Biochemist: A tryptophan sits on a strand of our target, the antirepressor protein C-terminal domain-containing protein, within a site met by an 85-residue minibinder.

The target sequence is: MNRTLDETAAVLGLKPRKFREQLRALRVLTQSGDLASQHRDRGYLFSDPRSRWNDNIKAYSHYAVIMVTERGVDWLAKQLSIGIKTHNKDAAA

The starting binder sequence is: STAAEQLITIIREAIRELRQARTLEEKKAVVRKYHRAADQVRPANPQEADYKNQLLQILFRFYKGQISGAQAIGELEALLRRIMA

The two are predicted to dock like this:
Amino acid sequence: MNRTLDETAAVLGLKPRKFREQLRALRVLTQSGDLASQHRDRGYLFSDPRSRWNDNIKAYSHYAVIMVTERGVDWLAKQLSIGIKTHNKDAAA
Amino acid sequence: STAAEQLITIIREAIRELRQARTLEEKKAVVRKYHRAADQVRPANPQEADYKNQLLQILFRFYKGQISGAQAIGELEALLRRIMA
Repeated sequence: MNRTLDETAAVLGLKPRKFREQLRALRVLTQSGDLASQHRDRGYLFSDPRSRWNDNIKAYSHYAVIMVTERGVDWLAKQLSIGIKTHNKDAAA
Repeated sequence: STAAEQLITIIREAIRELRQARTLEEKKAVVRKYHRAADQVRPANPQEADYKNQLLQILFRFYKGQISGAQAIGELEALLRRIMA
């Protein structure tokens, strides 16, 4: 099952803004919030291209929805836990 | 059905309707219809997302007048072959 970033944040128990900050710090997202190119083919995340017709300006708006795979949720949980718990590994035992 | 199968169906129908449309406005209506259908497809992996993107770009370039109807059909046929390969 694939999840949006907001859905992934909820599964991991994080607020969406904080989650995105951590993804930028990990270089999973660029500073603009796009999926970093080095993460596009690893099977953890992918971009779903979307567009929206805007009747007011008679033009398409293009955007992407970043999706997280089941493997991606597991991988991110590990990365964020490792980043948070590096000094507390003995406490987890 | 998979996203790839949905895209194949959309491409085939778009080609058929584009060939039948007689005016530019009819062709634009066809493109808006199938652009909307393509936009609703939810890829399950990066390859399907890339196929969806290629379809949307062909339809968009036709809508902007950057390619002709005949060129759009040719590009749609080429994409169909890539997905089915």

Structural biologist: All structures and binding outcomes here are computed rather than measured. Each candidate is made from the running best and compared with it.

Biochemist: Does R42D weaken or strengthen the association?

Structural biologist: It is predicted to weaken it greatly. Arg42, in a binder loop, lies against target Arg50 despite their like charges. Aspartate looks complementary, yet yields no reliable pose, so arginine's packing may matter more than charge pairing.

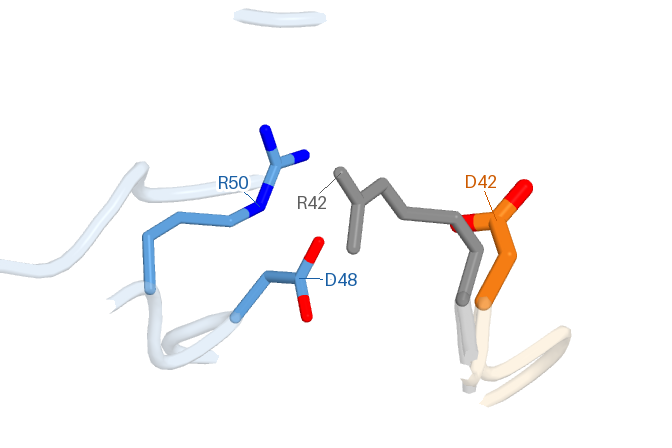
R42D near target Asp48 and Arg50, with the old side chain gray, the new one orange and target residues blue. Only one of the repeated predictions is pictured each time, with dashes for its possible hydrogen bonds; the description keeps to bonds found in a majority of the models.

Biochemist: Is D39E with K52L predicted to strengthen or weaken binding?

Structural biologist: Predicted to weaken it. Asp39, on binder helix 2, hydrogen-bonds to the backbone of target Ser51. Lys52, on binder helix 3, forms a salt bridge with target Asp48 and bonds to the backbone of target Pro49. Leucine can do neither, but the variant's placement is uncertain and either edit could be responsible.

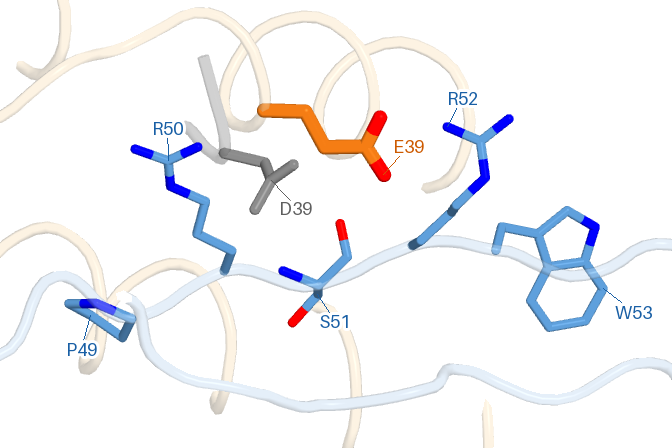
D39E near target Arg50 and Ser51.

Biochemist: True or false: R42Q with A49S binds less tightly than the running best.

Structural biologist: True, far less tightly in the prediction. Binder Arg42 rested on target Arg50, and Ala49, on binder helix 3, on target Phe46. No dependable pose shows what their polar replacements do.

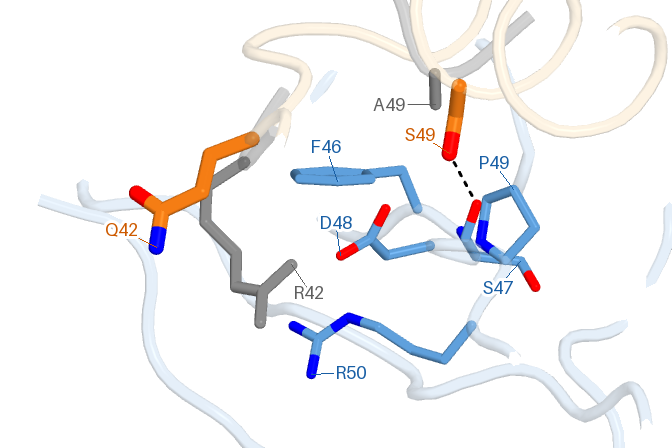
R42Q and A49S near target Phe46 and Arg50.

Biochemist: Is P46S predicted to be the better binder?

Structural biologist: Yes, predicted better, and it becomes the running best. Pro46, on binder helix 3, leaned on target Phe46. Serine only grazes target Arg40, Asp41 and Phe46, but binder Asn53 gains contact with target Pro49. Removing the rigid proline may let the helix settle differently.

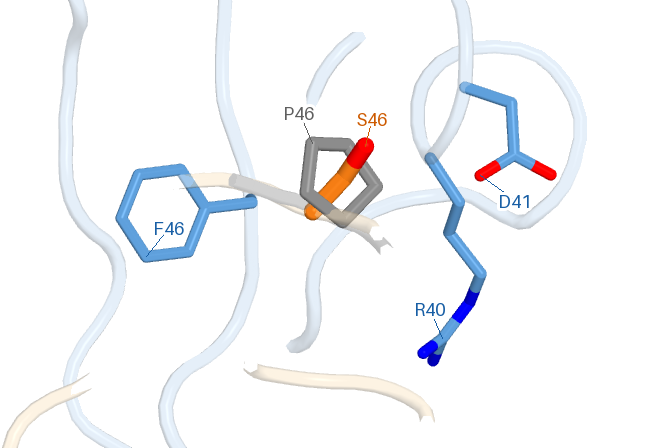
P46S near target Arg40, Asp41 and Phe46.

Biochemist: What is the expected affinity change for H35I?

Structural biologist: A large predicted decrease. His35, on binder helix 2, hydrogen-bonds to target Ser51 and rests against target Tyr60. Isoleucine cannot make that bond, though without a trustworthy pose the cause stays open.

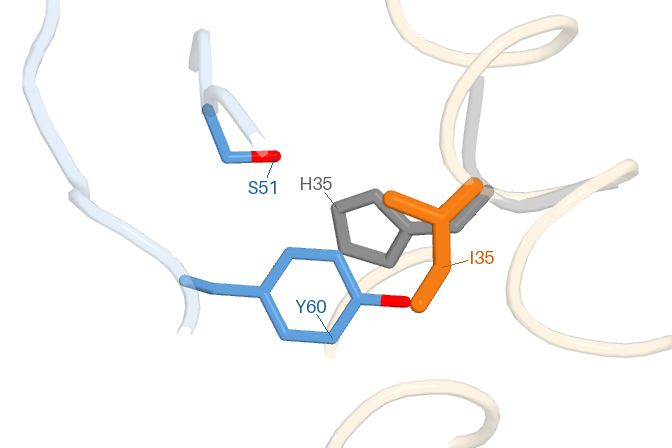
H35I laid onto the earlier design's pose, near target Ser51 and Tyr60.

Biochemist: Might R42Y be expected to bind more poorly?

Structural biologist: Yes, much poorer binding is expected. The binder finds no convincing placement, suggesting that aromatic bulk cannot replace its arginine against target Arg50.

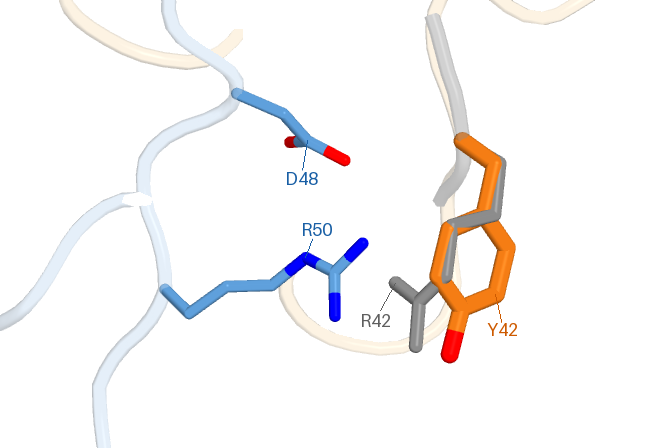
R42Y laid onto the earlier design's pose, near target Asp48 and Arg50.

Biochemist: Does V31I weaken or strengthen the association?

Structural biologist: Neither, as modelled, so valine stays. Val31, on binder helix 2, only brushes target Tyr60, and isoleucine makes no lasting contact, which fits a peripheral position.

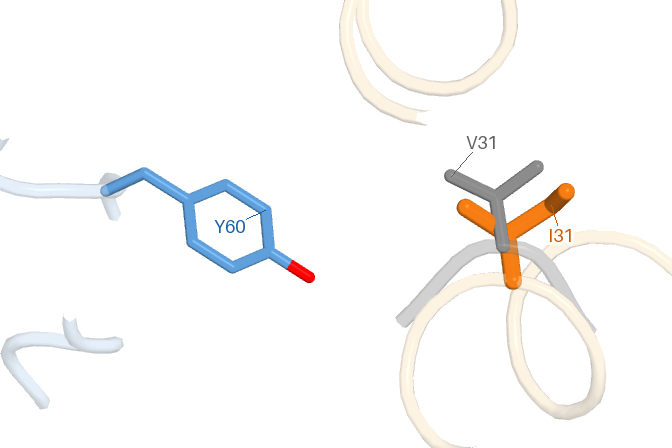
V31I near target Tyr60.

Biochemist: Is F60T predicted to strengthen or weaken binding?

Structural biologist: Predicted to strengthen it, so it joins P46S in the running best. Phe60, on binder helix 3, lay against target Tyr60 and His62, while threonine keeps only His62. A small polar group may suit that histidine better, though the contacts alone don't explain the gain.

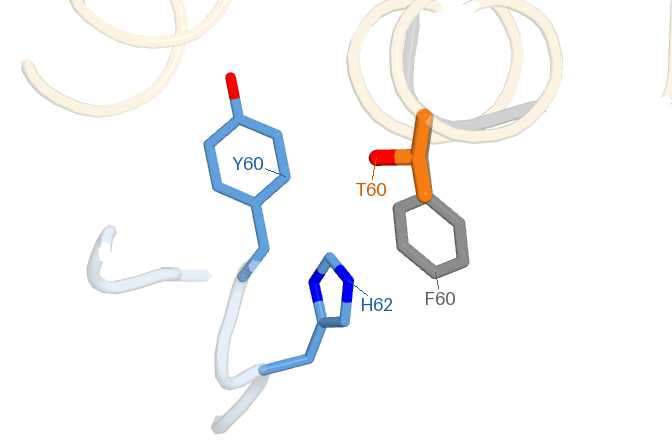
F60T near target Tyr60 and His62.

Biochemist: True or false: R42E with S46N binds less tightly than the running best.

Structural biologist: True, predicted binding is much weaker. Binder Ser46 now hydrogen-bonds to target Asp41, and asparagine preserves that bond. Binder Glu42 loses the contact with target Arg50, making it the likelier cause, although the pair doesn't isolate it.

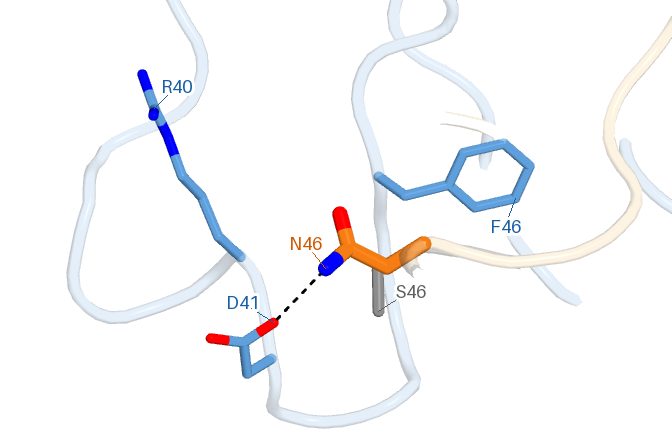
S46N near target Arg40, Asp41 and Phe46.

Biochemist: Is R32K with D39A predicted to be the better binder?

Structural biologist: No, predicted far worse. Lys32, on binder helix 2, keeps arginine's contact with target Trp53 and adds a salt bridge to target Asp55. But binder Ala39 gives up aspartate's packing against target Arg50 and Ser51 and its backbone bond, while binder Thr60 leaves target His62. Those losses apparently outweigh the new bridge.

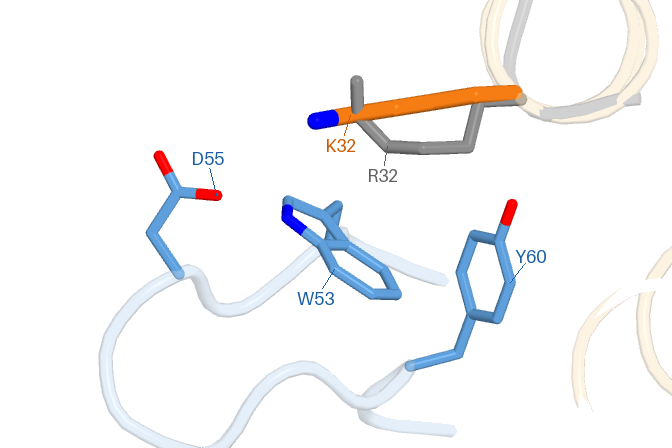
R32K near target Trp53, Asp55 and Tyr60.

Biochemist: What is the expected affinity change for H35F with A49Y?

Structural biologist: A steep computed decrease. Phenylalanine cannot make binder His35's bond to target Ser51. Binder Ala49 lightly touches target Phe46, Ser47 and Pro49, where tyrosine may not fit. With no reliable pose, both explanations are tentative.

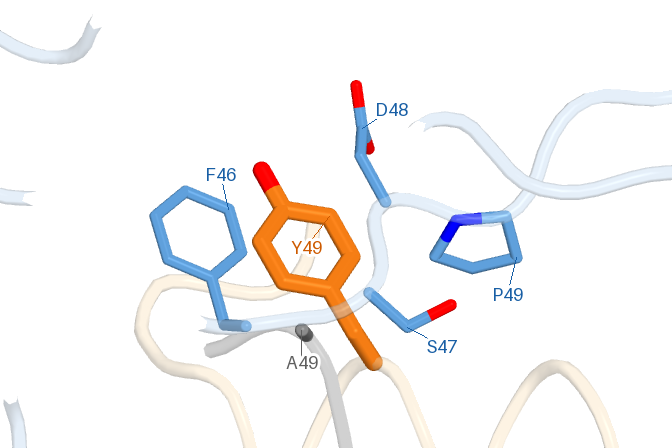
A49Y near target Phe46, Ser47 and Pro49.

Biochemist: Might H35R be expected to bind more poorly?

Structural biologist: Yes, far poorer binding is expected. Arginine retains histidine's contacts with target Ser51 and Tyr60, but binder Thr60 loses target His62. The long, charged side chain may disturb the neighbouring fit.

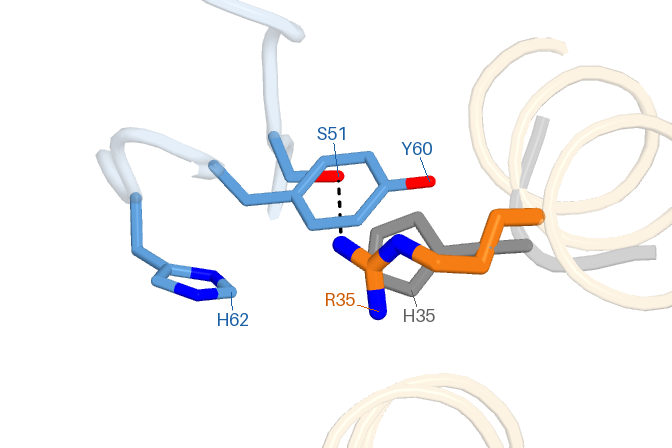
H35R near target Ser51, Tyr60 and His62.

Biochemist: Does H35I with R36E weaken or strengthen the association?

Structural biologist: It strengthens it in the prediction, and both edits are carried forward. Binder Ile35 sits against target Tyr60 without the bond to target Ser51. Next door on binder helix 2, neither Arg36 nor Glu36 steadily touches the target, so the contacts don't explain the gain. H35I fared badly before, but both R36E and F60T now accompany it, so its effect seems to depend on context.

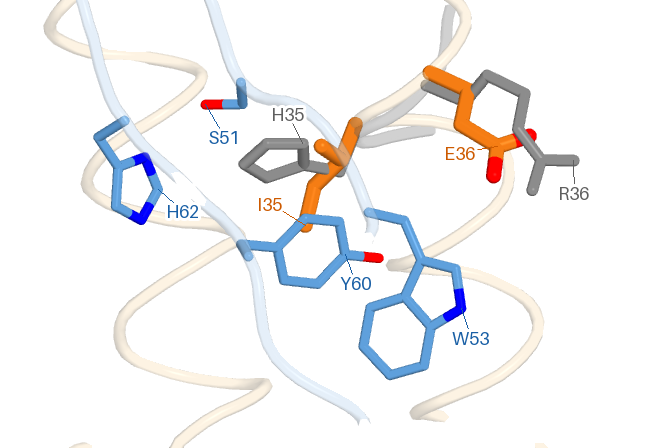
H35I and R36E near target Ser51, Trp53 and Tyr60.

Biochemist: Is R42E with A49L predicted to strengthen or weaken binding?

Structural biologist: Predicted to weaken it sharply, leaving no credible pose. The binder again loses the arginine that met target Arg50, and leucine may crowd target Phe46, Ser47 and Pro49, which alanine only skimmed.

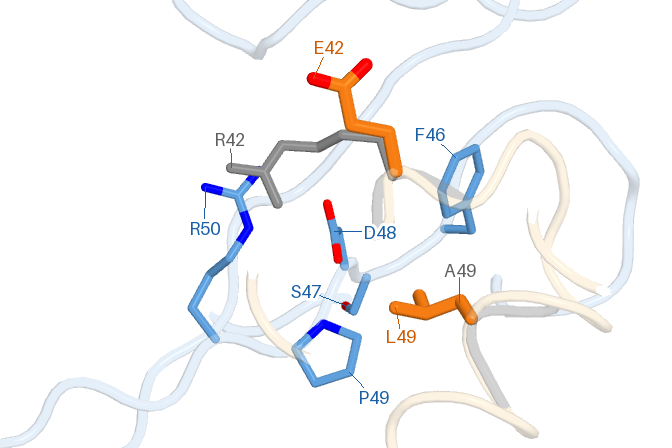
R42E and A49L laid onto the earlier design's pose, near target Phe46, Pro49 and Arg50.

Biochemist: True or false: P43Y binds less tightly than the running best.

Structural biologist: True, by a wide predicted margin. Pro43, in the binder loop, nestles against target Phe46 and Asp48. The variant cannot be placed with confidence, perhaps because tyrosine is bulkier and lacks the ring that constrains the backbone.

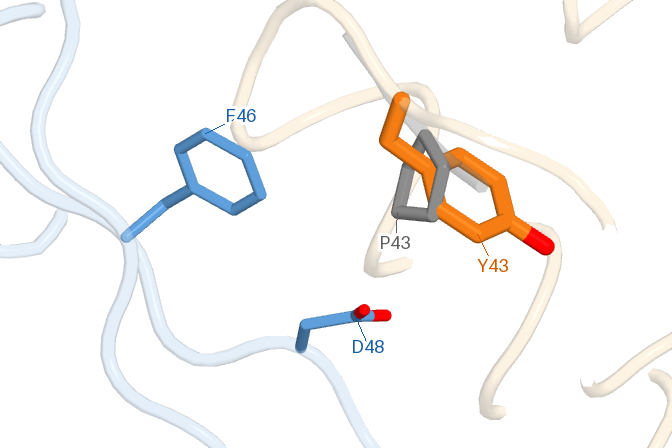
P43Y near target Phe46 and Asp48.

Biochemist: Is D39Q with N45F predicted to be the better binder?

Structural biologist: No, predicted worse. Binder Gln39 still touches target Ser51 but loses the bond to its backbone. In the binder loop, Phe45 merely grazes target Phe46, as asparagine did. The lost bond is a plausible cause, though not isolated.

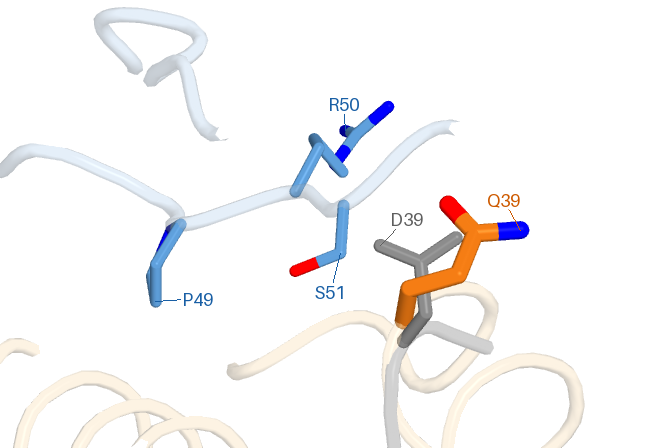
D39Q near target Pro49, Arg50 and Ser51.

Biochemist: What is the expected affinity change for R32W with Y63D?

Structural biologist: A predicted increase, making this the running best. Binder Trp32 spans target Trp53 and Tyr60, where arginine reached only Trp53. On binder helix 3, Asp63 gives up tyrosine's contacts with both rings, while binder Glu36 gains a hydrogen bond to target Tyr60. Tryptophan may take over the aromatic packing, but neither edit can be credited alone.

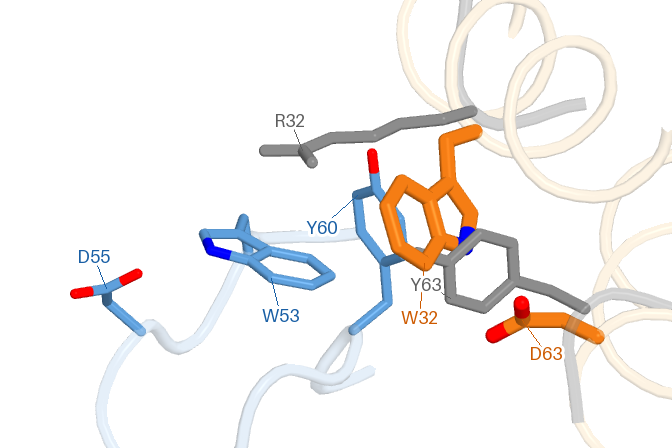
R32W and Y63D near target Trp53, Asp55 and Tyr60.

Biochemist: Which design is best overall?

Structural biologist: That one, carrying R32W, H35I, R36E, P46S, F60T and Y63D. It is predicted to bind far better than the start, with a confidently modelled interface.

Its sequence is: STAAEQLITIIREAIRELRQARTLEEKKAVVWKYIEAADQVRPANSQEADYKNQLLQILTRFDKGQISGAQAIGELEALLRRIMA

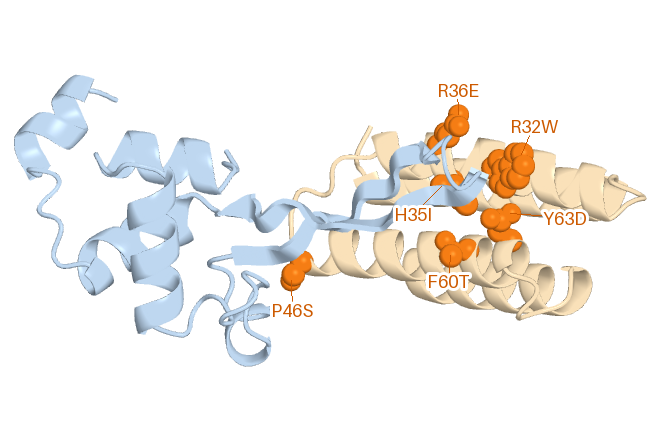
The final complex, with the target pale blue, the binder pale orange and side chains that differ from the start as orange spheres.

Biochemist: What does this target want from a binder?

Structural biologist: The predictions favor covering target Trp53 and Tyr60, here with binder Trp32 and Ile35 plus a hydrogen bond from Glu36. Those residues are supported as a combination that includes Asp63. On binder helix 3, the predictions prefer serine to proline at 46, and threonine to phenylalanine at 60, where Thr60 ends up hydrogen-bonded to target His62.

Along the target strand from Phe46 to Ser51, they favor keeping the binder's Asp39 for its bond to the backbone, Arg42 and Pro43 for packing, a small Ala49, and Lys52 for its salt bridge, although positions 39, 49 and 52 change only in paired edits. Binder Asn53 and Leu56 also cover target Pro49, and the backbone of binder Ala44 bonds to target Asn2.

In the binder, they disfavor arginine at 35, tyrosine at 43 and probably bulk at 49. Above all, they disfavor replacing Arg42, however awkward its charge looks beside target Arg50.